Researcher: A phenylalanine on a helix marks the site on our target, a DUF3227 domain-containing protein from a Candidatus Bathyarchaeota archaeon.

The target sequence is: MVSIFVPNSTHSINDSTDILLEVFRWAFRRIVCSSLGESAGEAVIFFIKETLRRDPIEVLWENPRAVYDEMVRLFGEGTKILISILILNINREYGLSMDPEYFLELMCNGGQSAINEIRSFIESVAKARGGR

The starting nanobody, numbered sequentially along its chain, is: QVQLVESGGGLVQAGGSLRLSCAASGRTFSILFTGWFRQAPGKERESVAAIAPISGQTHYADSVKGRFTISRDNSKNTVYLQMNSLKPEDTAVYYCAALAIDEDYYDGVKTYWGQGTQVTVSS

Co-folded model of the target and the binder:
């Protein structure tokens, strides 16, 4: 008696993206809390989520400009400095070399090429955290 | 660089009200948020309420929603916690904390803490 395996064709790029974003979300939370302290880091993440009314990591993947704009509404002039510190700490933790000013330009650009570069960075962080 | 001065703690009967104040002074690039935290004897410090003063957006712990209100006066760099319908379980030392960008940029962003003020709610 032989079992017939049906190839699993229900998995999509969205499922793979969901796994990727879950790994990045964990890494991001860790970096924010280690950079700012646990209580302050959790508060920052909460404020961003509440103003976006969505998961910040999902919005970052889809529309980085929206994340930037809402952080400016929350934090004003401090937004660029906060993002720069987080990028530097991500680089240090995961052995990456994203220039913080360039990352800010990508977030503000709004074009698909800039979004793709941010997605590539997210992938790099998730791969470094997850490793094989 | 940021100094926080708290006031308004004290002893109050259950059902009563208190208003805490937290005034920030010094030179900062910006204050990202200000919050109130509390620690009861034998318990870990917990977040109570927070406000992002530029936007005015607020957050509350579930245990205080509807009873406590955080507010701001940006002209005085002051944040308030109005505590109504106080319960014995609200008894704790309340701490003000601010996440702020230091003008000197030594660490970039730091959390500053007040001394704490005792709130005691008798039943």
């Amino acid at each position: 008696m032989v079992s017939i395996f049906v190839p699993n064709s229900t998995h999509s790029i969205n499922d793979s993206t969901d796994i990727l974003l879950e790994v990045f979300r964990w890494a991001f939370r860790r970096i924010v809390c280690s950079s700012l302290g646990e209580s302050a880091g959790e508060a920052v993440i909460f404020f961003i989520k509440e103003t976006l009314r969505r998961d910040p990591i999902e919005v970052l993947w889809e529309n980085p400009r929206a994340v930037y704009d809402e952080m400016v509404r929350l934090f004003g002039e401090g937004t660029k400095i906060l993002i720069s510190i987080l990028i530097l700490n991500i680089n240090r933790e995961y052995g990456l070399s994203m220039d913080p000013e360039y990352f800010l330009e990508l977030m503000c650009n709004g074009g698909q090429s800039a979004i793709n570069e941010i997605r590539s960075f997210i992938e790099s962080v998730a791969k470094a955290r997850g490793g094989r | 660089q940021v100094q926080l001065v708290e006031s308004g703690g004290g002893l109050v009967q259950a059902g009563g009200s208190l208003r805490l104040s937290c005034a920030a002074s010094g030179r900062t690039f910006s204050i990202l948020f200000t919050g109130w935290f509390r620690q009861a004897p034998g318990k870990e410090r917990e977040s109570v309420a927070a406000i992002a003063p530029i936007s005015g957006q607020t957050h509350y712990a579930d245990s205080v929603k509807g009873r406590f209100t955080i507010s701001r006066d940006n002209s005085k760099n002051t944040v308030y916690l109005q505590m109504n319908s106080l319960k014995p379980e609200d008894t704790a030392v309340y701490y003000c904390a601010a996440l702020a960008i230091d003008e000197d940029y030594y660490d970039g962003v730091k959390t500053y803490w007040g001394q704490g003020t005792q709130v005691t709610v008798s039943s």

Modeller: Every structure and outcome here is computed, and none has been tested experimentally.

Researcher: What does the first step, L32T/A52L/Q57H/L99Y, do to the nanobody?

Modeller: It is predicted to bind more weakly. The edits span all three binding loops, but neither version has a reliable placement on the target, so contacts cannot explain the drop. The starting design remains the current lead.

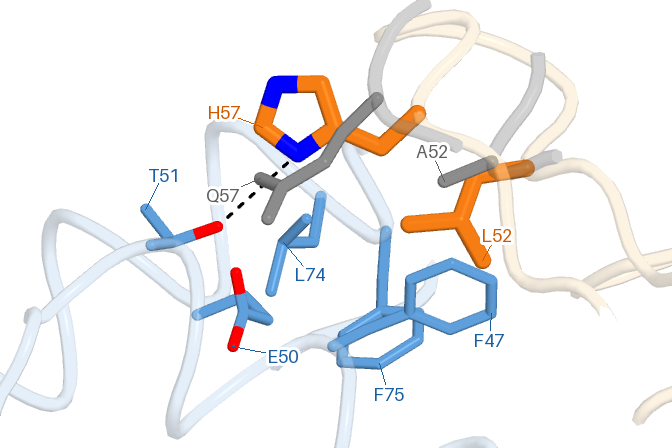
Binder edits Q57H and A52L near target F47, E50 and L74, with old side chains gray, new ones orange and target residues blue. Dashes in these pictures mark polar contacts in a single prediction; the text goes by what most predictions agree on, which may be fewer bonds.

Researcher: And I54S/Q57V, in CDR2?

Modeller: Computed binding hardly changes. One position becomes polar and the other hydrophobic, with the pose still uncertain. Neither edit is kept.

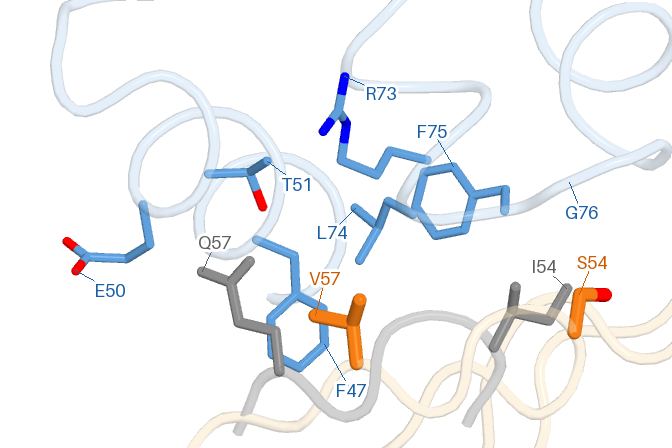
Binder edits Q57V and I54S beside target F47, L74 and F75.

Researcher: What about S30A/S55V/T58Y/I101L?

Modeller: The design is about as likely to bind as before, by the model. Small polar side chains give way to more hydrophobic ones, but no dependable interface emerges, and the current lead stays.

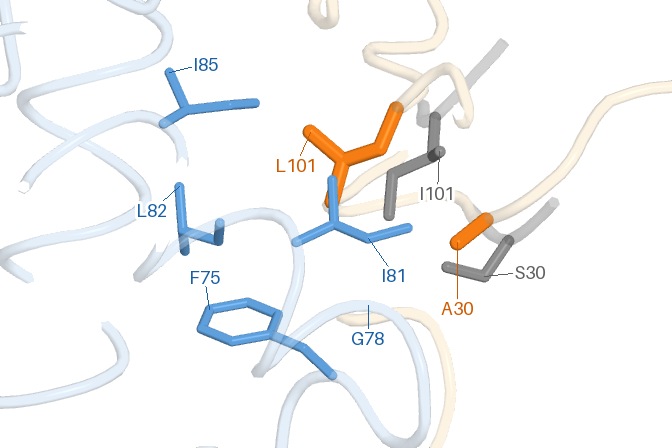
Binder edits I101L and S30A near target F75, G78 and I81.

Researcher: How does F29W/L99G fare?

Modeller: The calculation has no real preference. A larger ring in CDR1 and a lost side chain in CDR3 leave the placement unresolved, so both edits are dropped.

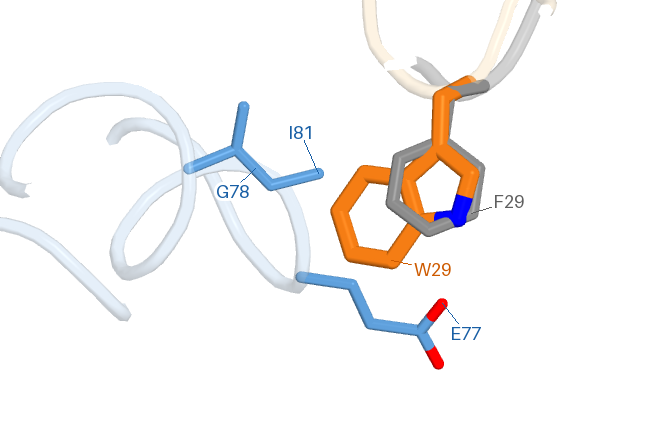
Binder edit F29W with target E77, G78 and I81.

Researcher: And F29S/F33L/I54L/T58A?

Modeller: Predicted binding stays about level. CDR1 gives up two aromatic rings and CDR2 a hydroxyl, without producing a pose worth interpreting. The starting design is still the current lead.

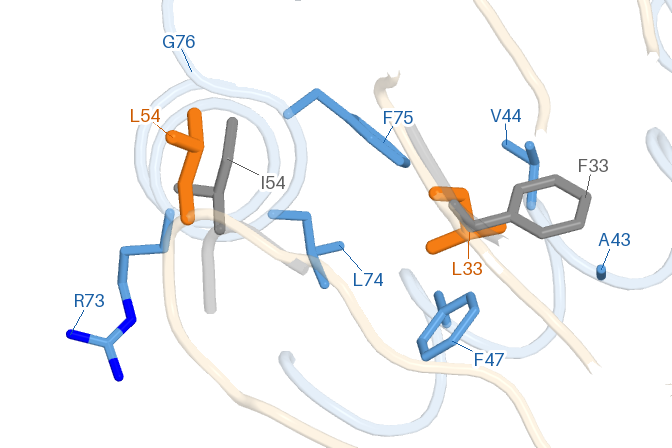
Binder edits F33L and I54L near target V44, F47, L74 and F75.

Researcher: What comes of I54L/Q57V/T58A/D107Y?

Modeller: This design is predicted to bind more tightly and becomes the current lead. It now has a defined pose. In CDR2, L54 rests on target F75, V57 lies against target F47 and L74, and A58 only grazes target F46 and F47. In CDR3, Y107 meets target S84 and I85.

Trading an amide and a charge for valine and an aromatic ring plausibly suits this largely hydrophobic surface. Only D107Y has not appeared before, but the combination is also new, so no single edit gets the credit.

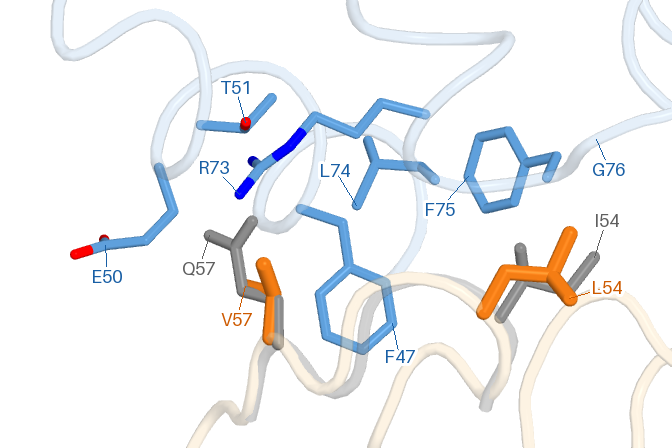
Binder edits Q57V and I54L with target F47, L74 and F75.

Researcher: What does F33L do by itself?

Modeller: Computed binding goes up sharply, and the edit joins the current lead. In CDR1, F33 sits against target A40, A43, V44 and F47. Leucine keeps the last three and exchanges A40 for F75. Elsewhere, binder F29 gains target I81, while binder L32 and Y107 lose their packing against target G78 and I85, respectively.

Leucine may fit this hydrophobic patch more comfortably than a rigid phenyl ring. Its earlier appearance in a neutral combination suggests that the benefit depends on the surrounding sequence.

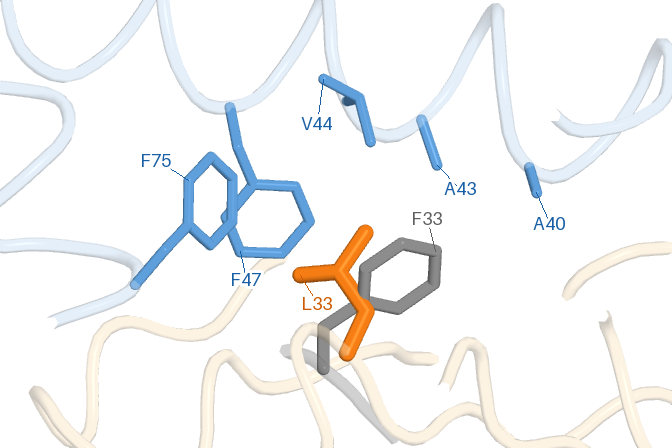
Binder edit F33L among target A40, A43, V44, F47 and F75.

Researcher: And V57Q, restoring the starting residue?

Modeller: That is expected to be a much weaker binder, so valine stays. Where valine presses against target F47 and L74, glutamine merely brushes R73 and L74. Binder F29 also loses target E77 and I81, and binder L33 loses target A43. A long, polar side chain seems poorly suited to bridging these hydrophobic residues.

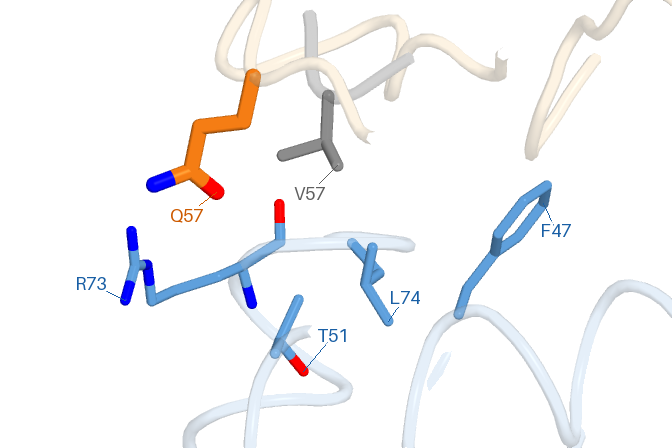
Binder edit V57Q beside target F47, R73 and L74.

Researcher: How does the step with S30R/I101V/Y105I/G108Y turn out?

Modeller: It is disfavored by the calculation and is not kept. Binder R30 forms a salt bridge with target E77, where serine only skims F75 and G78. However, the shorter V101 keeps target I81 but loses G78, I105 loses the tyrosine's contact with target I81, and Y108 scarcely reaches target I85.

Binder Y107 gains packing while F29 loses it. The losses may outweigh the new charge pair, though these edits cannot be judged separately.

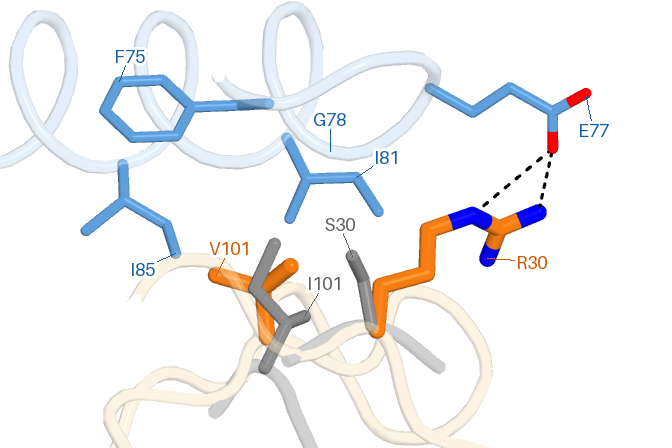
Binder edits S30R and I101V near target E77, G78 and I81.

Researcher: What about F29N/Y105M?

Modeller: Computed binding is essentially unchanged, and the current lead stands. Binder F29 lies against target E77 and I81, and Y105 against target I81, whereas neither replacement holds a lasting contact. Binder L33 also loses packing, but L54 gains target L74 and Y107 gains target I81 and S84. Both rings appear dispensable, perhaps because other contacts compensate.

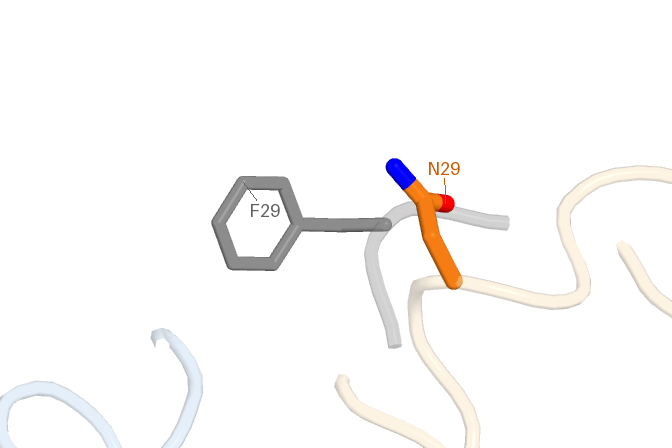
Binder edit F29N, with the old binder laid onto the new pose and no target residue close enough to draw.

Researcher: And L33Y?

Modeller: It is predicted to bind about as tightly, so leucine remains. Tyrosine keeps target A43 and F47 and gains A40, but gives up V44 and F75. Binder L54 gains a backbone hydrogen bond to target L74 and P53 meets target F75, while binder A50, H59 and L99 lose contacts.

Since tyrosine is tolerated, neither bulk nor ring rigidity alone explains phenylalanine's poorer showing. The contacts leave that difference unresolved.

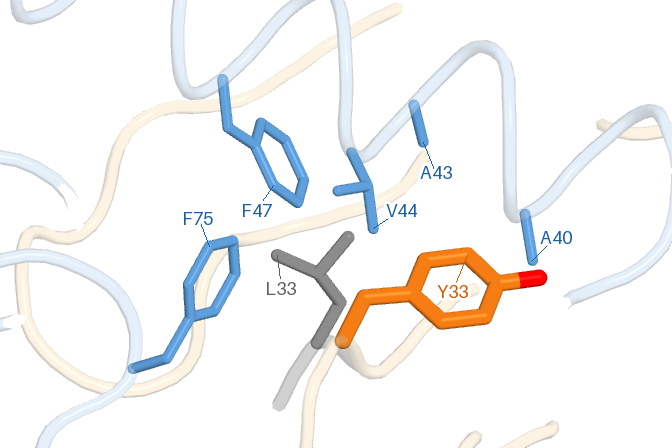
Binder edit L33Y among target A40, A43, V44, F47 and F75.

Researcher: What happens with S55V/G108S?

Modeller: The design is more likely to bind, by the model, and both edits enter the current lead. In CDR2, S55 only grazes target R73 and L74, whereas valine settles against L74. Position 108 in CDR3 stays at the fringe of target I85. Binder P53 gains target L74 and F75, L33 gains target A40 while losing A43, and F29 loses target E77 and I81.

Better hydrophobic coverage of target L74 is a likely explanation, though an effect of serine on the shape of CDR3 cannot be excluded.

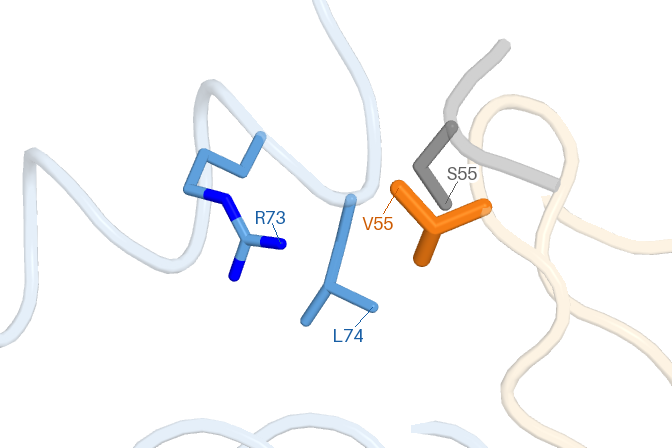
Binder edit S55V beside target R73 and L74.

Researcher: How about P53I/Y107N?

Modeller: Computed binding falls steeply, and the edits are discarded. Proline rests on target L74 and F75, but isoleucine finds no stable contact. Tyrosine covers target I81 and L88, while the smaller, polar asparagine just brushes I85. The backbone hydrogen bond from binder L54 to target L74 also disappears. Both CDR2 and CDR3 lose packing, so either edit could be responsible.

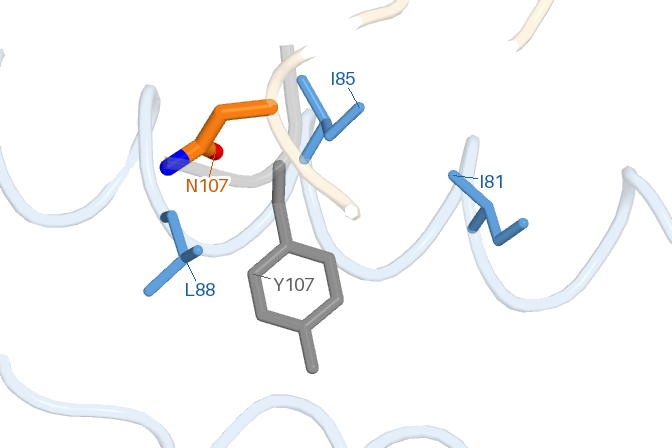
Binder edit Y107N with target I81, I85 and L88.

Researcher: And L54V/V57T?

Modeller: This is expected to be a comparable binder, leaving the current lead in place. V54 keeps the backbone hydrogen bond and the packing against target L74 and F75, and adds R73. T57 retains target F47 and E50 but loses L74, which binder A52 picks up. Binder V55 gains a backbone hydrogen bond to target R73.

Threonine has nearly valine's shape, so a compact, branched side chain may matter more at 57 than being entirely nonpolar.

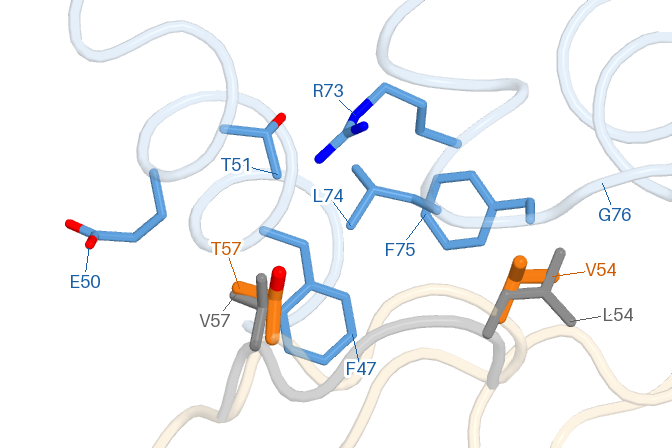
Binder edits L54V and V57T near target F47, E50, R73, L74 and F75.

Researcher: What does P53L do alone?

Modeller: It is predicted to bind far more weakly, so proline stays. Leucine loses the contacts with target L74 and F75. Binder L54 loses its backbone hydrogen bond and V57 loses target E50, although binder A50, H59 and L99 gain packing.

Hydrophobicity alone appears insufficient here. Proline's ring restricts the backbone and probably holds CDR2 in a shape that fits the target, which also agrees with the step containing P53I.

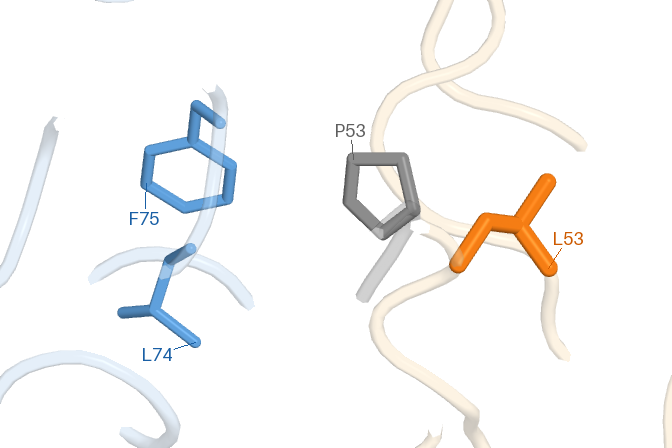
Binder edit P53L beside target L74 and F75.

Researcher: And L33F/L54I?

Modeller: The calculation strongly disfavors the pair, and it is not kept. I54 preserves leucine's hydrogen bond and packing and adds target R73. F33 touches target A40, A43, V44 and F47, where L33 in the current lead meets only A40. These contacts do not explain the drop. The earlier result for F33L alone points toward phenylalanine, but isoleucine may contribute.

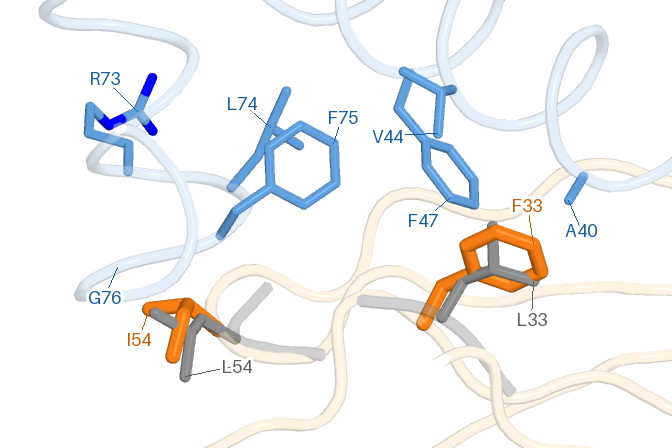
Binder edits L54I and L33F with target A40, V44, F47, L74 and F75.

Researcher: Which design is best overall?

Modeller: The one carrying F33L/I54L/S55V/Q57V/T58A/D107Y/G108S. It is predicted to bind far more tightly than the start, with a confidently modelled interface.

Its sequence is: QVQLVESGGGLVQAGGSLRLSCAASGRTFSILLTGWFRQAPGKERESVAAIAPLVGVAHYADSVKGRFTISRDNSKNTVYLQMNSLKPEDTAVYYCAALAIDEDYYYSVKTYWGQGTQVTVSS

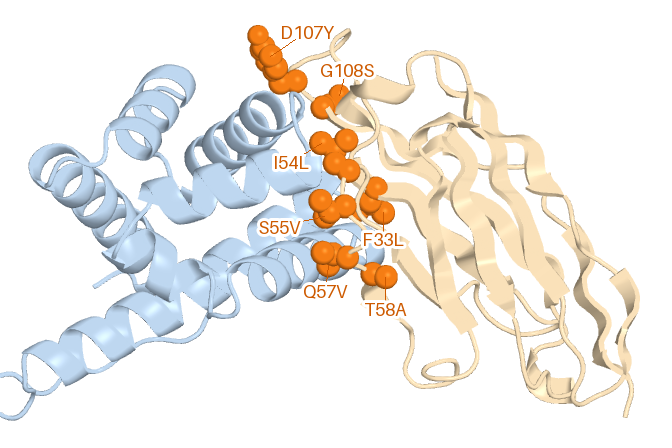
The whole final complex, with the target pale blue, the binder pale orange and side chains that differ from the start as orange spheres.

Researcher: So what does this target want from a binder?

Modeller: The predictions favor well-fitted hydrophobic contact across its helices. CDR2 covers target F47, L74 and F75, with proline at 53, an aliphatic residue at 54 whose backbone bonds to target L74, valine at 55, and a compact branched residue at 57. Valine at 54 and threonine at 57 are tolerated together.

In CDR1, they favor leucine at 33, with tyrosine about equal. In CDR3, I101 and Y107 cover the target helix around I81, and L99 and V109 rest on target L36, though no step isolates their contributions.

The calculations argue against phenylalanine at binder position 33, glutamine at 57 and replacing P53 with a larger aliphatic residue, and less certainly against a small polar residue at 107. They appear to reward fit and loop shape more than added contacts alone.